A glycine in the middle of a helix marks this site on Cmr5, a bacterial CRISPR type III-B/RAMP module-associated protein. Having no side chain, it leaves a low spot among bulkier neighbors.

Target sequence: MNQKEFNEVIVRQTDHCKSMLVVKGAEYAPRAVKNTAVDRLAHFKKAAVVMNTTPKAALMGMLSKHLISVSDMCMGEQQYSKEQWDEKITDSINYFLILRAIVEEELNEED

Starting minibinder, 71 residues: GDAERDAQIRETVRKIDALLERLEREHPEPSLSMFVSIVRGIRNRLVRRRSLKKLQQLLGMVNIMVIAILN

Folding the sequences together gives this model.
Amino acid sequence: MNQKEFNEVIVRQTDHCKSMLVVKGAEYAPRAVKNTAVDRLAHFKKAAVVMNTTPKAALMGMLSKHLISVSDMCMGEQQYSKEQWDEKITDSINYFLILRAIVEEELNEED
Amino acid sequence: GDAERDAQIRETVRKIDALLERLEREHPEPSLSMFVSIVRGIRNRLVRRRSLKKLQQLLGMVNIMVIAILN
Repeated sequence: MNQKEFNEVIVRQTDHCKSMLVVKGAEYAPRAVKNTAVDRLAHFKKAAVVMNTTPKAALMGMLSKHLISVSDMCMGEQQYSKEQWDEKITDSINYFLILRAIVEEELNEED
Repeated sequence: GDAERDAQIRETVRKIDALLERLEREHPEPSLSMFVSIVRGIRNRLVRRRSLKKLQQLLGMVNIMVIAILN
């Protein structure tokens, strides 16, 4: 894979991740997007409260399922469809993008 | 004091271990043993440091892992 082909893969994957988290989030809840009181991290904060842990640890608990699946897809003898790879790779990246948002919020609160 | 904290550490560890054993029993995927081994390593380090709060947070993470993986 040459540099041009590699860059195109990276651009397509990151554009898809952005579409899932930023653009489609706005389309599903247009009133929520206009209301700055909506917390995009609420799901992870609620899970953390319920399980007596932190939002980062709650995210990692949820992400573990996807990482185990991806690892098994890489090591197994089975063939997986393009759609299965797209789903698992996209979900894994998006969990890390959400983790970045949690970390950023926590670092700003410490300041 | 110290005796109560030690009892809480032991109970938290017991709960973590029970959940990890349940994962290994009910969902024997090939990569699961690697992830369980990583979690056991973290548990061991937190026990050595006597970090009750962090052990309780690890228990919360493992609970969420079980729900995500088995459901």

Every structure and every change in binding described here is computed, and none is confirmed by measurement.

That glycine is target G61, and binder helix 3 covers it with I64 and M65. The same helix reaches target T53 through Q57, and target K65 through A68 and I69. Binder helix 2 sets F35 against target L67 and I68, and S31 beside target S71 and D72. Each round is compared with the parent sequence, meaning the best design so far.

## Round 1: M61I and A68D

Here M61I and A68D are examined together. Predicted binding is greatly diminished. In the parent, binder M61 rests on target A57 and M60, while binder A68 lies against target K65 and makes a backbone hydrogen bond to it. The variant has no reliable docked position. Aspartate might seem a natural partner for that lysine, but no such pairing can be established, and neither swap can be blamed alone.

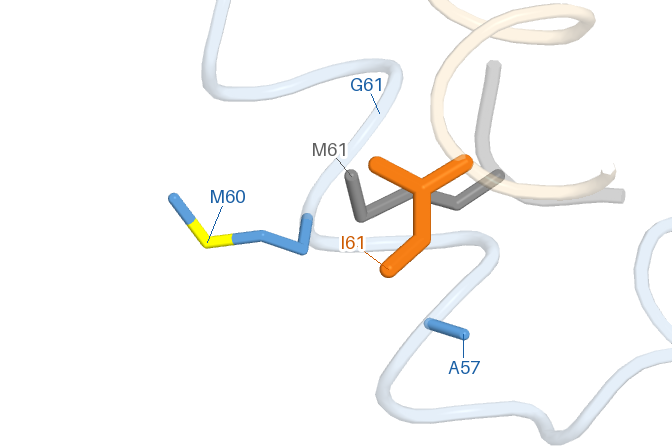
M61I beside target A57, M60 and G61, with the old side chain gray, the new one orange and target residues blue. Dashes in these pictures mark polar contacts in a single prediction; some don't hold up in repeat predictions, and the text doesn't count them.

## Round 2: A68K

In silico, A68K should sharply lower affinity for the target. The binder's small alanine sits snugly against target K65, and with lysine in its place the complex cannot be modelled with confidence. A long, positive side chain beside another lysine probably brings both crowding and repulsion.

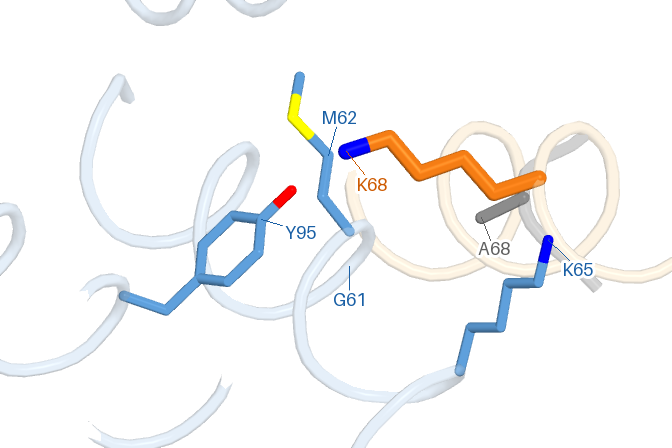
A68K laid onto the parent's pose, with target G61, M62, K65 and Y95.

## Round 3: Q57N and M65Q

Q57N and M65Q on the binder: predicted binding is far down against the parent sequence. Binder Q57 makes a backbone hydrogen bond to target T53 and leans on T54, while binder M65 covers target G61 and S64. No dependable pose remains after the swaps. Shortening the first side chain or making the second polar could each be responsible.

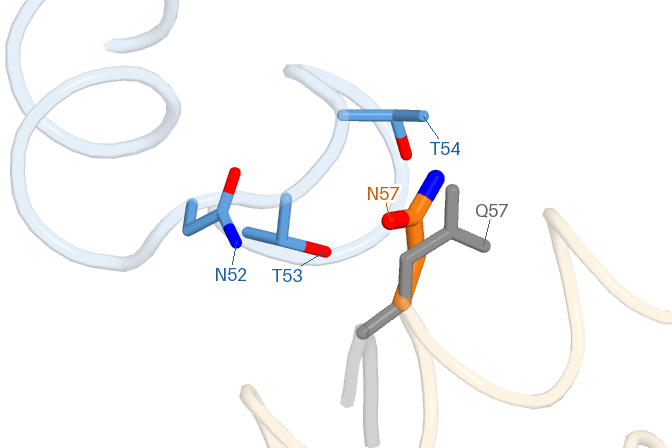
Q57N next to target N52, T53 and T54.

## Round 4: F35L

With F35L, this binder is predicted to grip the target about the same. The phenylalanine touches target L67 and I68, whereas leucine reaches only I68. This suggests that nonpolar cover for I68 matters more than the aromatic ring itself. The swap is not carried forward.

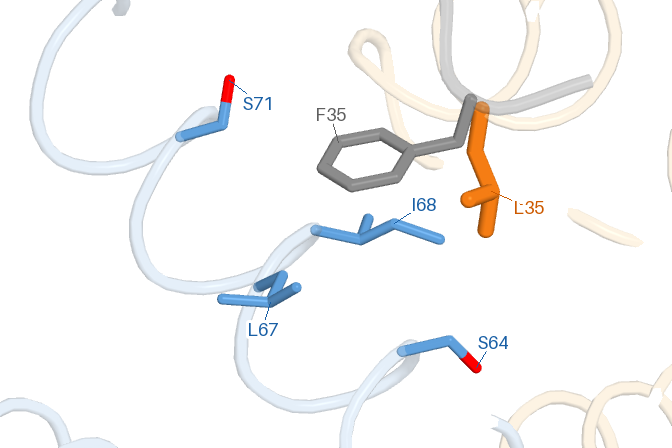
F35L with target S64, L67, I68 and S71.

## Round 5: M61S

The M61S change hurts predicted binding. Serine keeps the contact with target A57 and hydrogen-bonds to the backbone of target A57 and G61, but gives up methionine's contact with target M60. Binder S31 also gains a bond to the backbone of target D72. The new polar bonds apparently do not repay the lost packing, perhaps because those groups must first shed water.

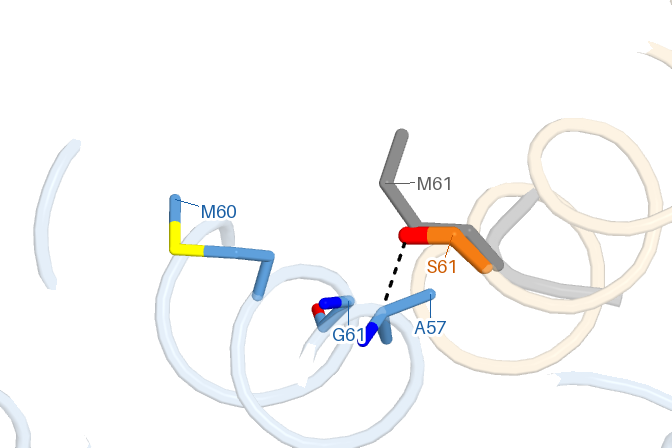
M61S near target A57, M60 and G61.

## Round 6: M34N and M61Y

Here M34N is examined alongside M61Y. Computed binding is much diminished. Binder M34 only grazes target S71, while binder M61 sits directly on target A57 and M60. The variant finds no convincing placement. A rigid tyrosine ring may fit poorly where flexible methionine lies, although the pairing leaves that untested.

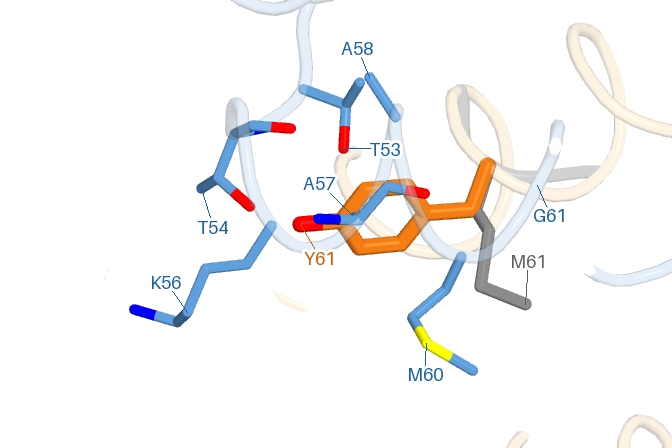
M61Y overlaid on the parent's pose, among target residues including T54, A57, M60 and G61.

## Round 7: L59N and A68N

In silico, L59N with A68N should raise affinity for the target. Binder N68 preserves alanine's packing and backbone hydrogen bond with target K65, and also reaches target M62. Binder position 59 has no lasting target contact before or after. The added reach of a compact, uncharged side chain is a plausible explanation, but neither swap is tried alone. Both enter the parent sequence.

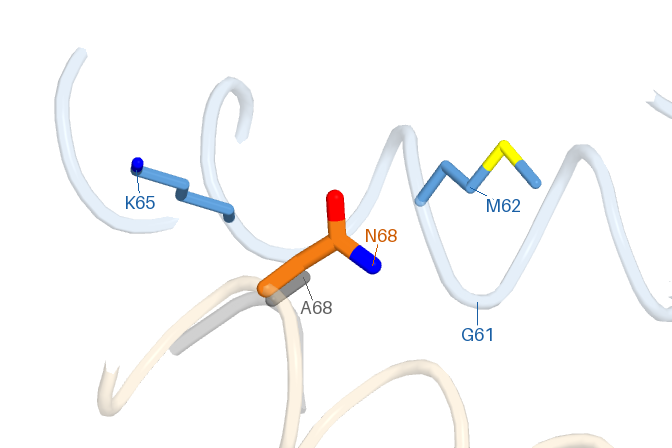
A68N with target G61, M62 and K65.

## Round 8: F35D

F35D on the binder: modelled binding is steeply down from the parent sequence. Aspartate hydrogen-bonds to target S64 and still touches I68, but no longer meets L67. Binder I69 picks up target I68, while binder S31 loses its hydrogen bond to target S71 and its backbone bond to D72. A charge on this nonpolar patch is probably costly, and it seems to unsettle the neighboring part of helix 2.

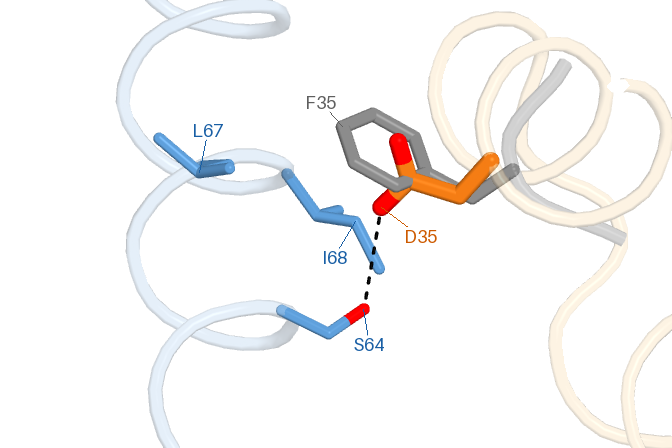
F35D facing target S64, L67 and I68.

## Round 9: M65Q and I69E

With M65Q and I69E, this binder is expected to grip the target far worse. In the parent, binder M65 lies over target G61 and S64, and binder I69 rests along target K65. Making both polar leaves no trustworthy pose. Whatever attraction glutamate has for the lysine, it does not appear to make up for losing these nonpolar side chains.

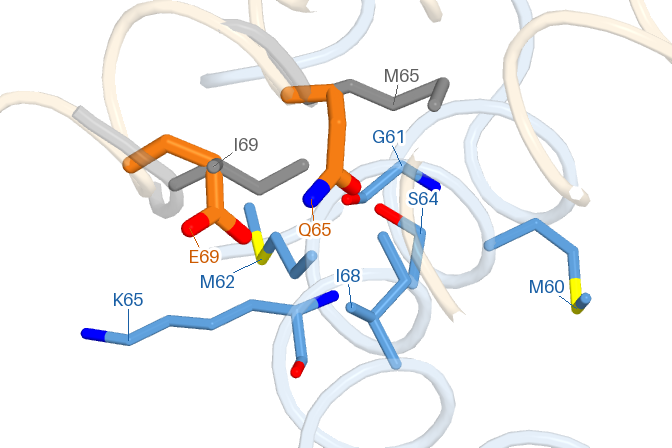
I69E and M65Q laid onto the parent's pose, near target G61, S64, K65 and I68.

## Round 10: Q57F and N68Y

The combined Q57F and N68Y change badly hurts predicted binding. Binder Q57 meets the target loop at T53 and T54, and binder N68 fits against target M62 and K65. With rings at both positions, the docking becomes uncertain. Excess bulk is a reasonable guess, but it cannot be assigned to either end of the helix.

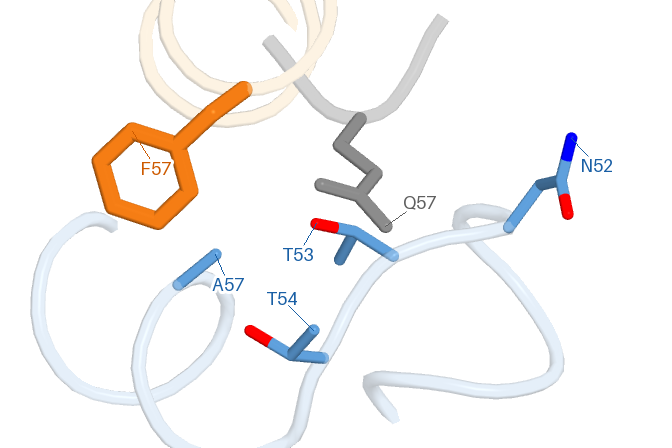
Q57F beside target N52, T53, T54 and A57.

## Round 11: N68L

Here N68L is examined alone. Predicted binding is greatly diminished. The parent's asparagine contacts target M62 and K65, whereas the leucine variant has no reliable pose to inspect. Leucine branches at the same point but is bulkier and wholly nonpolar, so this position may have little spare room, or may need anything larger than alanine to be polar.

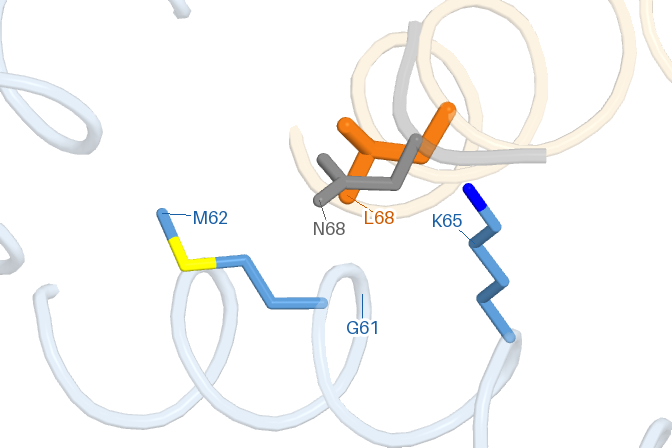
N68L with target G61, M62 and K65.

## Round 12: S31Y and F35M

In silico, S31Y with F35M should lower affinity. Binder Y31 trades serine's hydrogen bonds to target S71 and D72 for packing against L67, I68 and S71. Binder M35 touches target S64 and I68 in place of L67 and I68. Binder L32 and I69 also gain contact with target I68, but binder N63 leaves target M51 and binder N68 loses its backbone bond to target K65. The extra packing seems not to offset these losses.

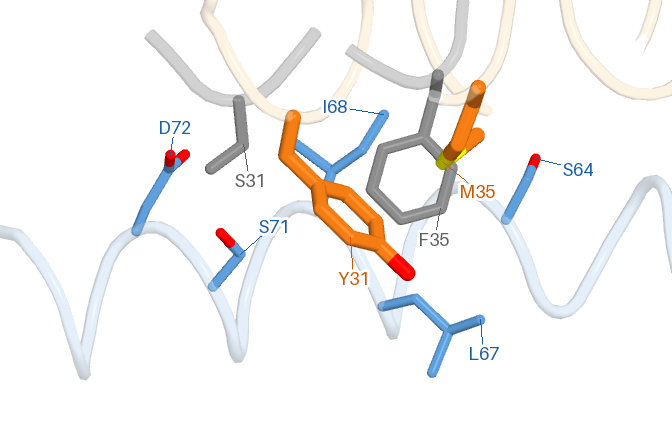
S31Y and F35M with target S64, L67, I68, S71 and D72.

## Round 13: E29G

E29G on the binder: predicted binding is far up on the parent sequence. Binder E29, in the loop before helix 2, holds a negative charge close to target D72, while glycine makes no persistent target contact. Relief of that repulsion is the likeliest reason, though added loop flexibility could contribute. Binder I69 gains contact with target I68, and the backbone bonds from binder S31 to target D72 and binder N68 to target K65 disappear. E29G joins the parent sequence.

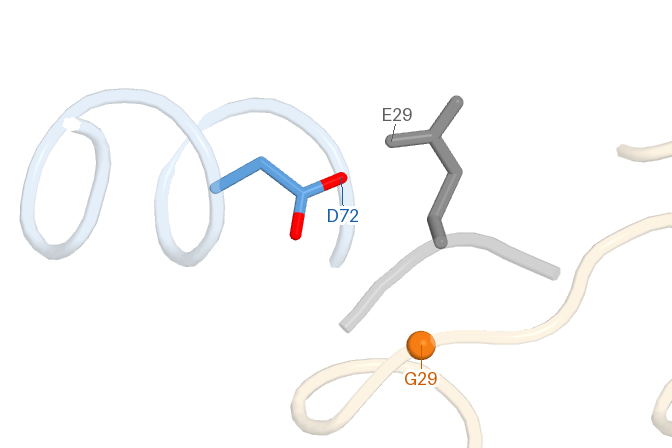
E29G near target D72.

## Round 14: S31T and G60L

With S31T and G60L, this binder is predicted to hold the target far less well. Binder S31 hydrogen-bonds to target S71 and D72, and binder G60 just brushes target M51 and T53. The variant cannot be placed with confidence. Threonine keeps a hydroxyl but adds a branch, and leucine may need room that glycine does not, so either could disturb the fit.

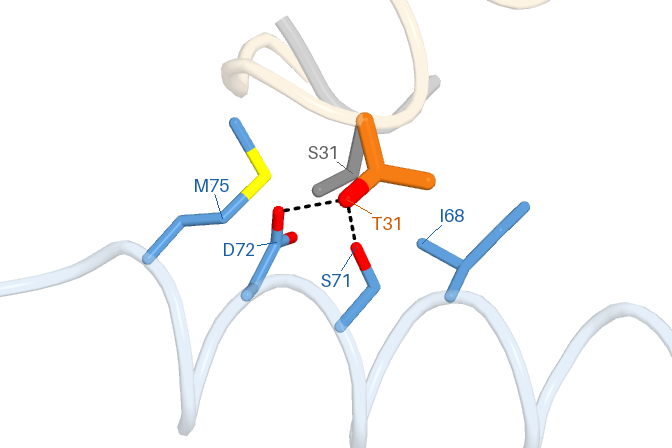
S31T beside target I68, S71, D72 and M75.

## Round 15: M34R and F35L

The M34R and F35L change is roughly neutral for predicted binding. Binder R34 has no stable target contact, where methionine only skims target S71. Binder L35 keeps target I68 while letting go of S64 and L67. Leucine again seems an adequate substitute, and position 34 looks peripheral. Neither swap is kept.

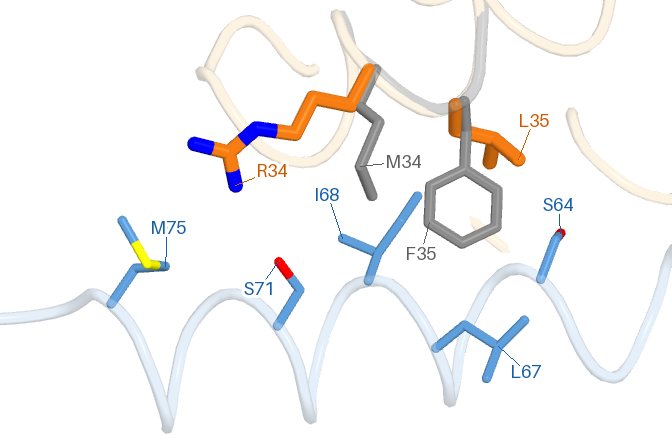
F35L and M34R with target S64, L67, I68, S71 and M75.

## Round 16: F35Y and I69T

Here F35Y and I69T are examined. Modelled binding is strongly diminished. Binder Y35 retains target S64 and I68 but loses L67, and binder T69 scarcely reaches target K65, where isoleucine presses on both K65 and I68. Binder M65 also slips off target G61. New contacts from binder P30 to target M75 and binder M61 to target M60 do not compensate. Thinner nonpolar cover may be the cause, with each swap's share unknown.

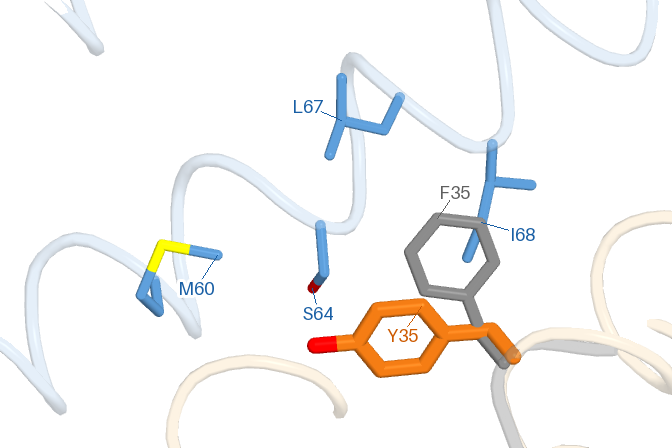
F35Y with target M60, S64, L67 and I68.

## Round 17: F35V and M65Q

In silico, F35V with M65Q should greatly lower affinity. Binder F35 spans target S64, L67 and I68, next to binder M65 on target G61 and S64. No credible pose survives the swaps. Every variant containing M65Q fares this way, which casts suspicion on glutamine there, but it always comes with another swap, and valine may also be too short.

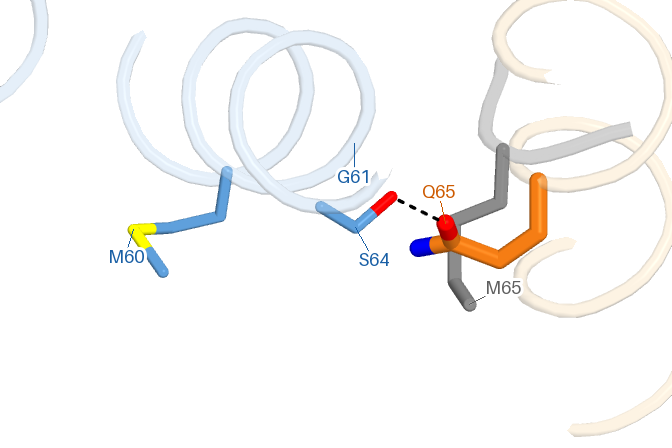
M65Q near target M60, G61 and S64.

## The resulting design

The best design of the series is the round 13 variant, carrying E29G, L59N and A68N. Its predicted binding is far better than that of the start, and its interface is modelled with confidence.

Final sequence: GDAERDAQIRETVRKIDALLERLEREHPGPSLSMFVSIVRGIRNRLVRRRSLKKLQQLNGMVNIMVINILN

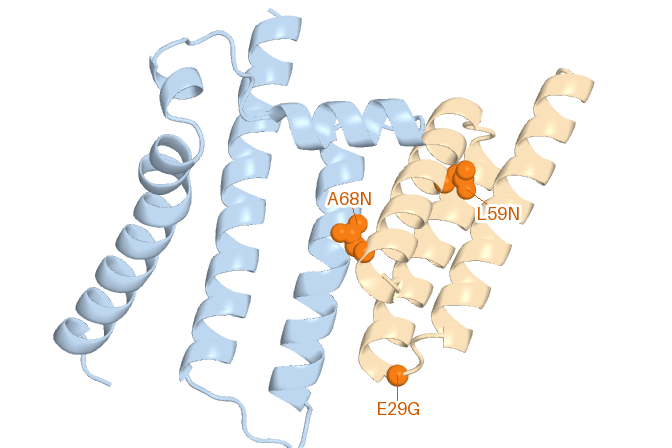
The whole final complex, with the target pale blue, the binder pale orange and side chains that differ from the start as orange spheres.

## What Cmr5 wants from a binder

The predictions favor a largely nonpolar face on binder helix 3. I64, never varied, sits among target M51, A58, G61 and M62. Around it, binder M61 covers target A57, binder M65 covers target G61 and S64, and binder I69 meets target K65 and I68. At the edge, binder Q57 holds target T53 and T54, and binder N63 touches target M51. Binder position 68 does best with a compact, uncharged residue, asparagine or alanine.

On binder helix 2, the predictions favor phenylalanine or leucine at 35 against target I68, and the best design keeps serine at 31 for hydrogen bonds to target S71 and D72. In the preceding loop, glycine at 29 is much preferred to glutamate, probably because target D72 is also negative.

The clearest things to avoid on the binder are that acid at 29, aspartate at 35, serine at 61, and lysine or leucine at 68. Polar residues at 65 and 69 also look unfavorable, though that evidence comes only from paired swaps.